# Designing a nanobody against a RelE family toxin

A tryptophan on a short strand is the landmark of this site, which also takes in helices rich in arginine and leucine. The target is a RelE family toxin from a type II toxin-antitoxin system of Nocardia.

Target sequence: MKYRFEWDPAARRELRAIALADARRILLAITALGEDPYAPELDVRKLTGADELYRLLVGRFRVIYRVDNGILVILVVAVGWRRDIYRGL

Starting nanobody: EVQLVESGGGTVQPGGSLRLSCEVSGTDFDVDIMGWDRQAPGKQRELVATIRDGTPAAYADSVKGRFAISRDKDKNTVYLEMNNLKPEDTAVYYCDVFVWDDDDNWISVSWGQGTQVTVSS

A model of the two together, with the target as the first chain:
């Protein structure tokens, strides 16, 4: 089952500010998430206290996203280095 | 549909040069990130070089100073100039591209089928 992606404009800007090699690695991991968000090799965790927010780890970077299983969409909400993204939550 | 056509691989002696090219077609959307990965037998796929408009190209440490990535926007083609090739550069080289779909505000990745580069001693 393949999910479609939407990107919050802020998340798109955050990705563009990340060094190119890391941004590419993050995008590859997000693509894998869309093919199977429950694949055992993905480092995914539901975030406590925030409805329907999930976190994907990619090295020292975090991807924050929501999943809408009714329309098979993953909304990428934030992308950033672990330290900075947790400060903003 | 996005299509990638890779060419330029082959067999060379150590110290030789090759130029890989990858022509991207089949998309009306903005091509954002282009690059080359490689996979040697029994090893994991690794980034070789990647490029995006407005930022310096990035390279794996093992190829810095020997390889140069470039892009021709008019032809929608990415190139990898490989100089001073070594036996450890032997691998299948894959082109990849990331395309933003502005209509649906999402990004997709496409890969080529790969082109073999062999550096035989």

Every structure and binding outcome here comes from prediction, and none from measurement. Each mutant is compared with the template, meaning the best design so far. The first template is the starting nanobody, which the model cannot place on the target with confidence. Numbering runs sequentially along each chain and follows no antibody scheme.

## 1. N105R/I107Y

N105R/I107Y, in CDR3, makes the nanobody more likely to bind, by the model. A defined complex now appears, in which Arg105 forms a salt bridge with target Glu6 and Tyr107 rests against target Leu27. Opposite charges and a ring beside a leucine are both sensible pairings, but the swaps arrive together, so neither takes the credit alone. This mutant becomes the template.

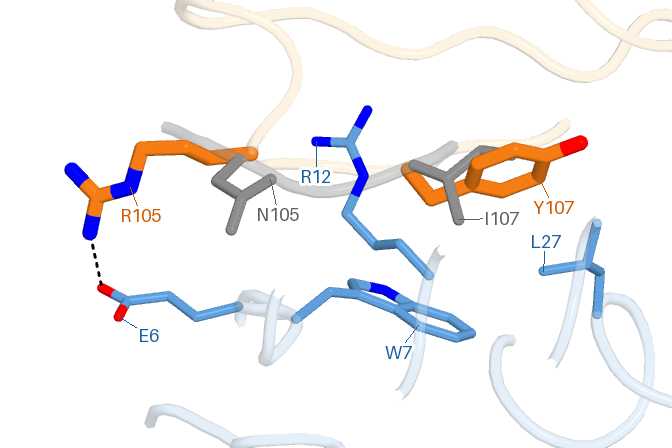
N105R/I107Y near target Glu6, Trp7, Arg12 and Leu27, with old side chains gray, new ones orange and target residues blue. Dashes in these pictures mark polar contacts in a single prediction; the discussion ignores those that don't recur across predictions.

## 2. W106S

With the CDR3 swap W106S, predicted binding becomes more likely. Trp106 lies against target Arg4, Phe5 and Glu6, whereas Ser106 hydrogen-bonds to the backbone of Phe5. Next door, binder Tyr107 gains a hydrogen bond to target Arg12 and contact with Leu15. The small polar side chain probably lets the loop settle closer. The swap is kept.

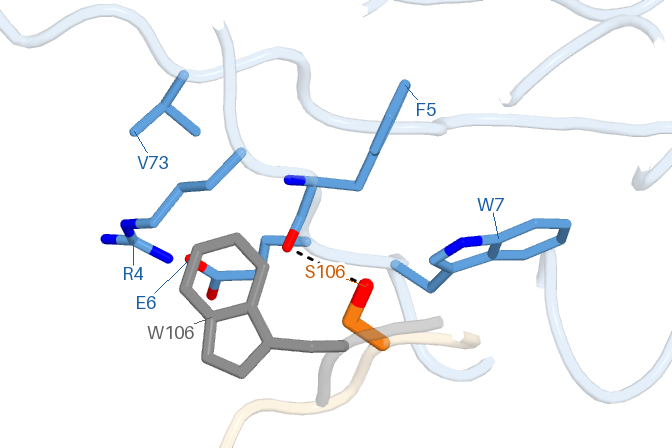
W106S beside target Arg4, Phe5, Glu6 and Trp7.

## 3. D32N/R52K/F98V

The model finds D32N/R52K/F98V far less likely to bind. In CDR1, Asp32 has a salt bridge to target Arg16, but neutral Asn32 only grazes Arg12. In CDR3, Phe98 covers target Arg24, Leu27 and Leu28, while Val98 reaches just Leu27. Lys52 in CDR2 behaves much like the arginine it replaces. The lost charge, the lost ring or both could be responsible, and the template stands.

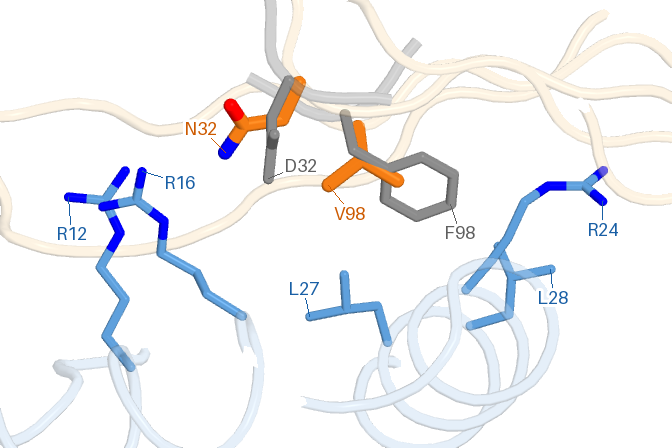
F98V and D32N with target Arg12, Arg16, Arg24, Leu27 and Leu28.

## 4. I51Y/D96T/V109H

I51Y/D96T/V109H leaves the predicted chance of binding about the same. Binder position 96 trades a salt bridge with target Arg24 for a hydrogen bond. Val109 sits against target Thr31, which His109 merely brushes, and position 51 stays at the fringe of target Leu20. Binder Phe98 and Trp111 lose some packing while Ile33 gains some. The interface seems to absorb these changes, and none is kept.

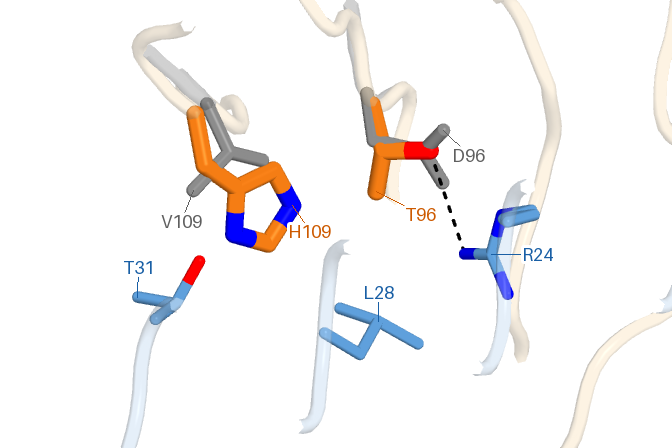
V109H and D96T with target Arg24, Leu28 and Thr31.

## 5. D32W/W100Q/D104Y

D32W/W100Q/D104Y is far less likely to bind, by the model, which can no longer settle on a complex. In the template, Asp32 pairs with target Arg16, Trp100 lies against target Trp7 and Arg12, and Asp104 hardly meets the strand. Losing the acid or the large ring is a plausible cause, though there are no new contacts to inspect. The mutant is dropped.

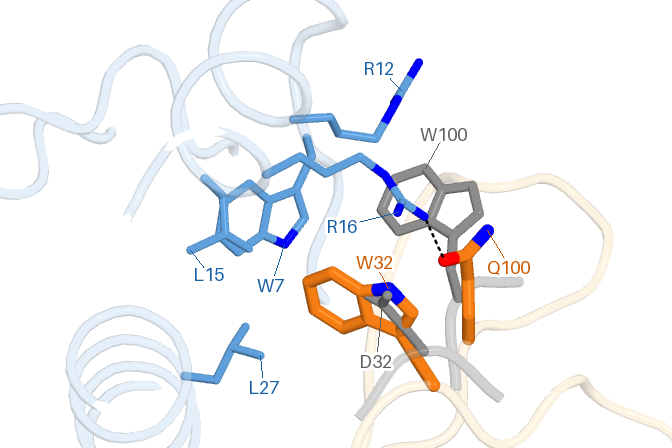
D32W and W100Q with target Trp7, Arg12 and Arg16.

## 6. R52W/F98W

Binding is predicted to be less likely with R52W/F98W. Trp52 removes a positive charge from beside target Arg16 and spreads over Leu15, Arg16, Leu20 and Ala23, which looks attractive. However, Trp98 lacks the contact that Phe98 makes with target Arg24, and binder Ser106 loses its hydrogen bond to the strand. These losses may outweigh the added packing. The template is unchanged.

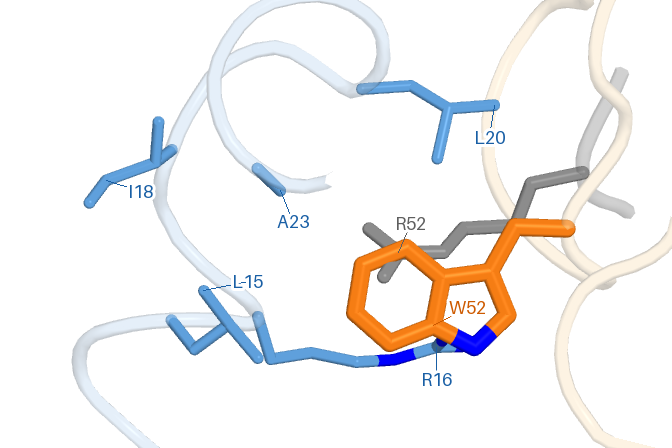
R52W among target Leu15, Arg16, Leu20 and Ala23.

## 7. F29N/D30E/D104H

F29N/D30E/D104H comes out more likely to bind in the model. Asp30 in CDR1 has no lasting contact, but Glu30, longer by a methylene, forms salt bridges with target Arg12 and Arg16. Binder Asp32 also picks up target Arg12. Position 29 stays off the target, and His104, like Asp104, only skims target Phe5 and Glu6. The new charge pairing is the likeliest explanation, although no mutant isolates it. All three swaps enter the template.

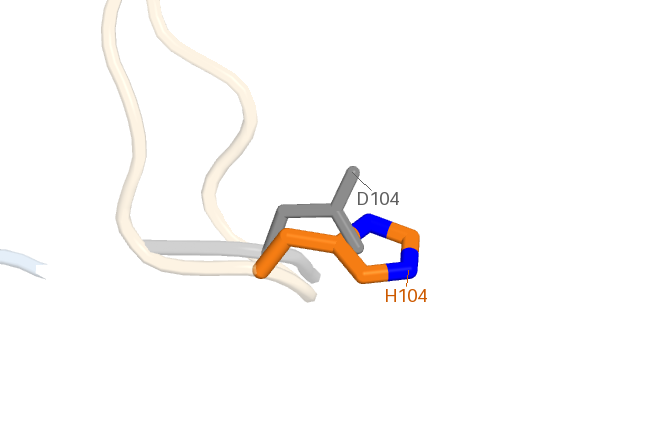
D104H, with no target residue near enough to be drawn.

## 8. V31I/A58V

V31I/A58V makes no clear difference to predicted binding. Neither side chain at binder position 31 holds a contact with the target. In CDR2, Ala58 scarcely reaches target Ala21, whereas Val58 sits against both Leu20 and Ala21. An extra hydrophobic contact does not necessarily improve a design, and the template stays.

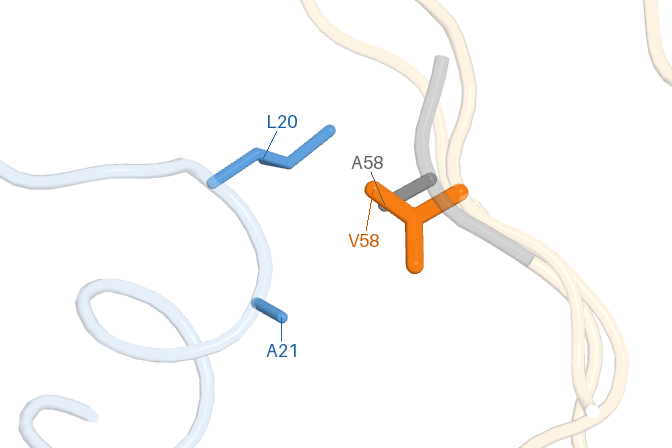
A58V beside target Leu20 and Ala21.

## 9. I33G/I51M

By the model, I33G/I51M is less likely to bind. Ile33 in CDR1 leans on target Leu20, and glycine has no side chain to do so. Met51 remains as marginal to that leucine as Ile51. Lost packing or a more flexible CDR1 could explain the decline, though the methionine cannot be excluded. Neither swap is kept.

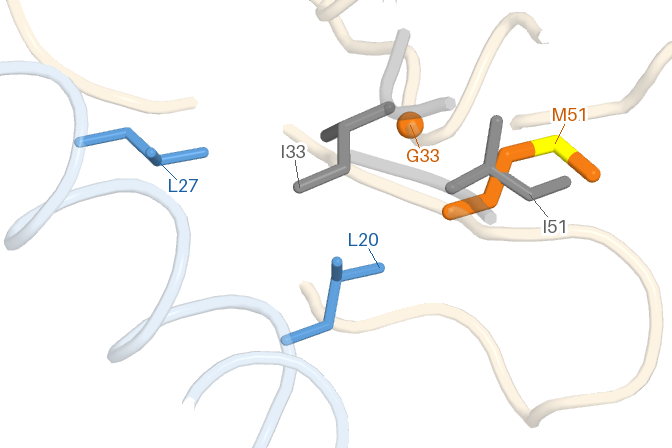
I33G/I51M with target Leu20 and Leu27.

## 10. D28T/T55S

The modelled chance of binding holds about level with D28T/T55S. Binder position 28 makes no stable contact before or after, and Ser55 gives up only the faint touch of Thr55 on target Leu20. This CDR1 acid has no target partner, which may be why it is dispensable. The template remains.

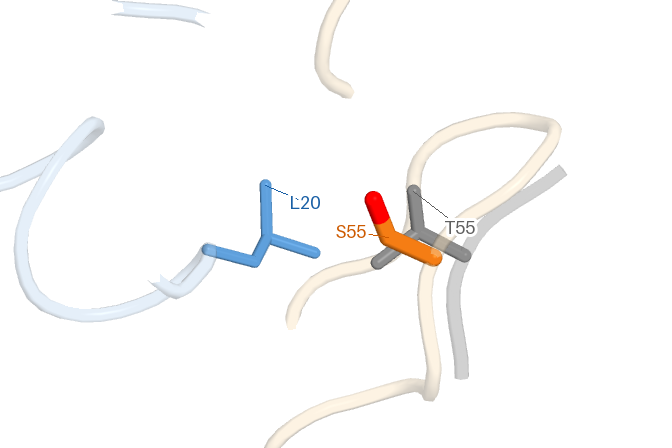
T55S near target Leu20.

## 11. V31I/T55S/A58V

V31I/T55S/A58V is about as likely to bind as the template, by the model. Val58 again meets target Leu20 and Ala21, while Ile31 stays out of contact and Ser55 is peripheral. Binder Ile33 gains contact with target Arg24, and binder Asp32 loses its salt bridge to target Arg12, with no evident net effect. Nothing is carried forward.

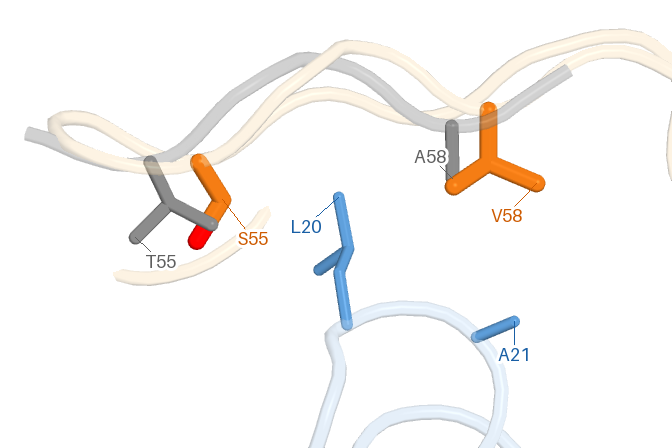
A58V and T55S with target Leu20 and Ala21.

## 12. I51P

The single CDR2 swap I51P makes predicted binding less likely. Proline, like isoleucine, hardly reaches target Leu20, but contacts shift elsewhere. Binder Glu30 loses its salt bridge to target Arg12, and target Arg24 leaves binder Leu47 for Ile33 and the backbone of Trp36. Since tyrosine is tolerated here in mutant 4, the cause is probably proline's constrained backbone and missing amide hydrogen. The template keeps Ile51.

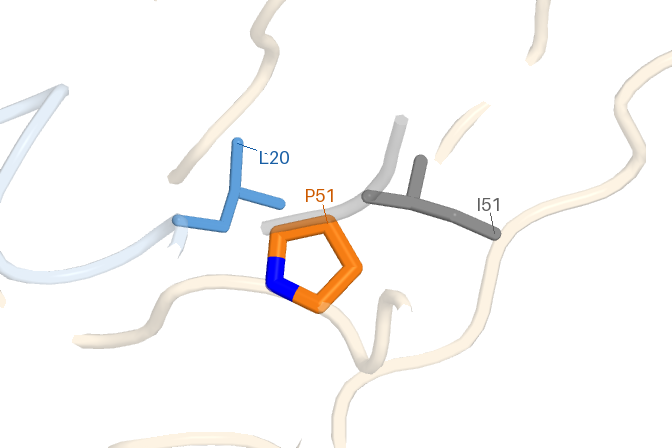
I51P near target Leu20.

## 13. T55S/V99I

T55S/V99I leaves the binding prediction essentially where it is. Ser55 slips away from target Leu20, and neither valine nor isoleucine at binder position 99 engages the target steadily. Such conservative swaps outside the main contacts would be expected to matter little, and they are not retained.

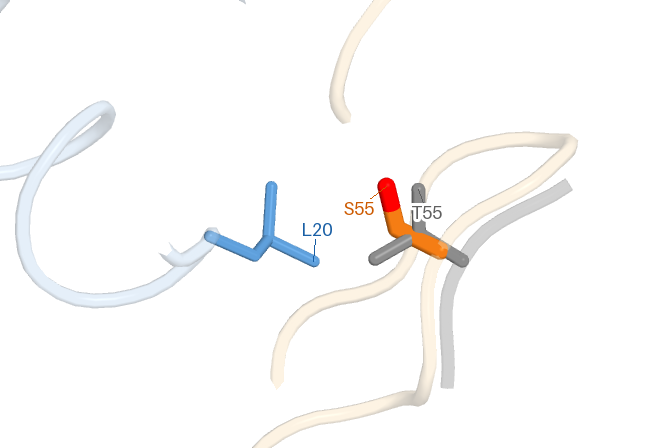
T55S alongside target Leu20.

## 14. T55S/A58V

With T55S/A58V, the model sees binding as no more or less likely. Both positions go from glancing contact to real packing, Ser55 against target Leu20 and Val58 against Leu20 and Ala21. The contacts do not explain why this brings no gain. The template stands.

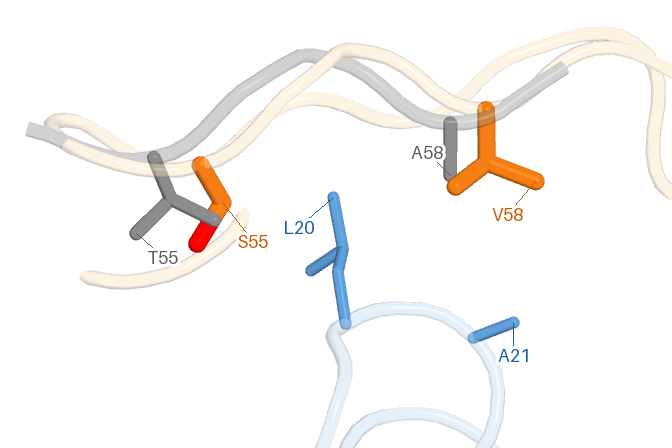
T55S/A58V beside target Leu20 and Ala21.

## 15. I33F/S106L

I33F/S106L lowers the predicted likelihood of binding. Phe33 keeps the contact with target Leu20 and extends to Arg24 and Leu27. Leu106 lies against target Arg4, but has no hydroxyl to bond with the backbone of Phe5. That loss fits the preference for serine seen in mutant 2, although Phe33 may also contribute. Both swaps are discarded.

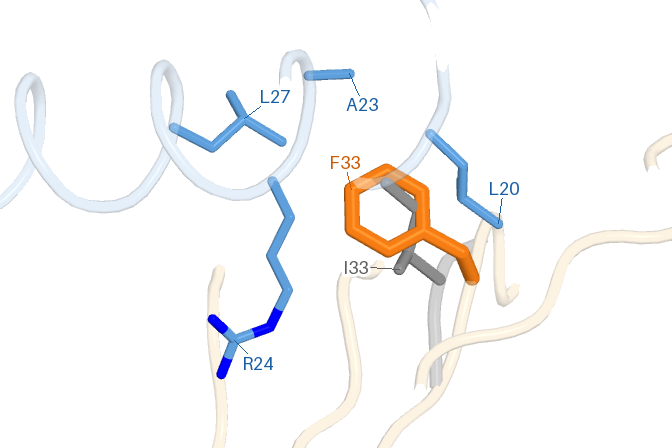
I33F among target Leu20, Ala23, Arg24 and Leu27.

## 16. S106R/Y107I

S106R/Y107I is far less likely to bind, according to the model. Arg106 gives up the hydrogen bond to the strand and brings a positive charge next to target Arg4. Ile107 retains contact with target Trp7 and Leu27, but loses the tyrosine's packing with Arg12 and Leu15 and its hydrogen bond to Arg12. Binder Asp32 also parts from that arginine. Repulsion and lost contacts probably add up, and the template is retained.

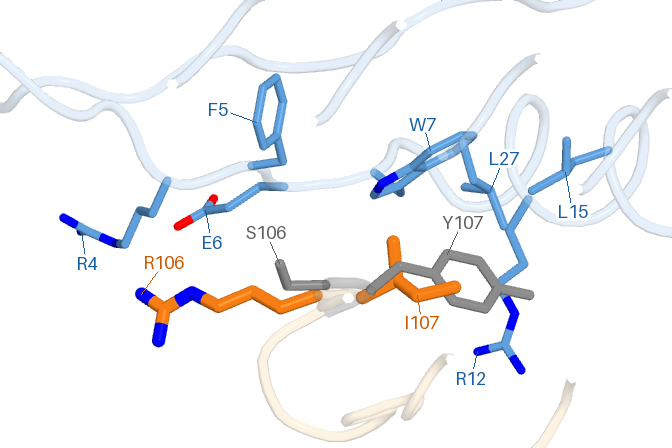
S106R/Y107I with target Arg4, Phe5, Trp7, Arg12, Leu15 and Leu27.

## 17. T55S/A57T/A58V

For T55S/A57T/A58V, the computed chance of binding is about unchanged. Val58 meets target Leu20 and Ala21, Ser55 stays marginal, and position 57 has no firm contact either way. Binder Arg52 moves from beside target Arg16 to hydrogen-bond with the backbone of Ile18, a seemingly helpful shift that brings no clear benefit. The swaps are not adopted.

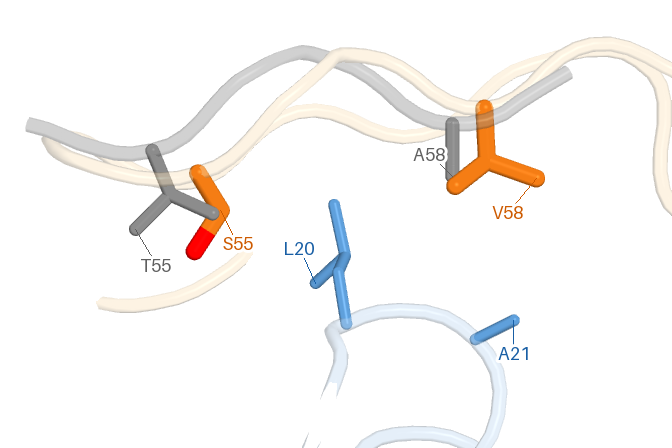
A58V and T55S near target Leu20 and Ala21.

## What the target asks of a binder

The best design is mutant 7, which carries F29N/D30E/D104H/N105R/W106S/I107Y relative to the start. By the model it is far more likely to bind than the starting nanobody, although its interface is predicted with only moderate confidence.

Final sequence: EVQLVESGGGTVQPGGSLRLSCEVSGTDNEVDIMGWDRQAPGKQRELVATIRDGTPAAYADSVKGRFAISRDKDKNTVYLEMNNLKPEDTAVYYCDVFVWDDDHRSYSVSWGQGTQVTVSS

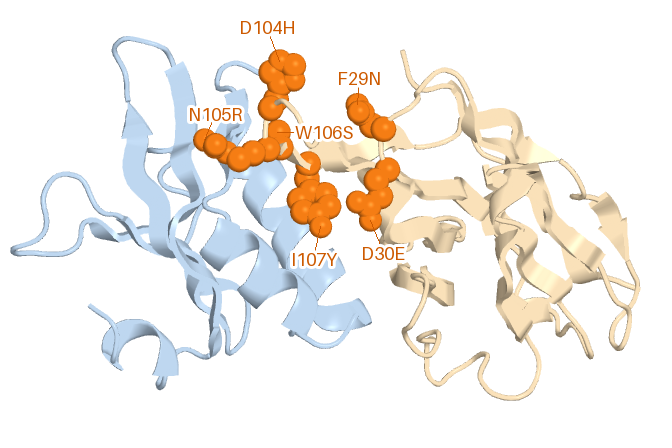
The whole final complex, with the target pale blue, the binder pale orange and side chains that differ from the start as orange spheres.

Along the target's strand, the predictions favor a closely fitting CDR3. Binder Arg105 pairs with target Glu6 and bonds backbone to backbone with Trp7, while the small, polar Ser106 bonds to the backbone of target Phe5. W106S is the only improvement shown by a lone swap.

Across the helices, they favor aromatic and acidic side chains. Binder Trp100 and Tyr107 cover target Trp7 and Arg12, binder Phe98 covers target Arg24, Leu27 and Leu28, and the aliphatic Ile33 meets target Leu20. Acids at binder positions 30 and 32 pair with target Arg12 and Arg16. Binder Asp37 and Asp96 pair with target Arg24, though a mutant with threonine at 96 is tolerated. Most of these preferences are inferred from contacts and combined swaps.

The predictions argue against bulky or positive side chains at binder position 106, proline at 51, and combinations that remove the acid at 32, the side chain at 33 or the rings at 98, 100 and 107. Extra packing from positions 55 and 58 offers no predicted gain.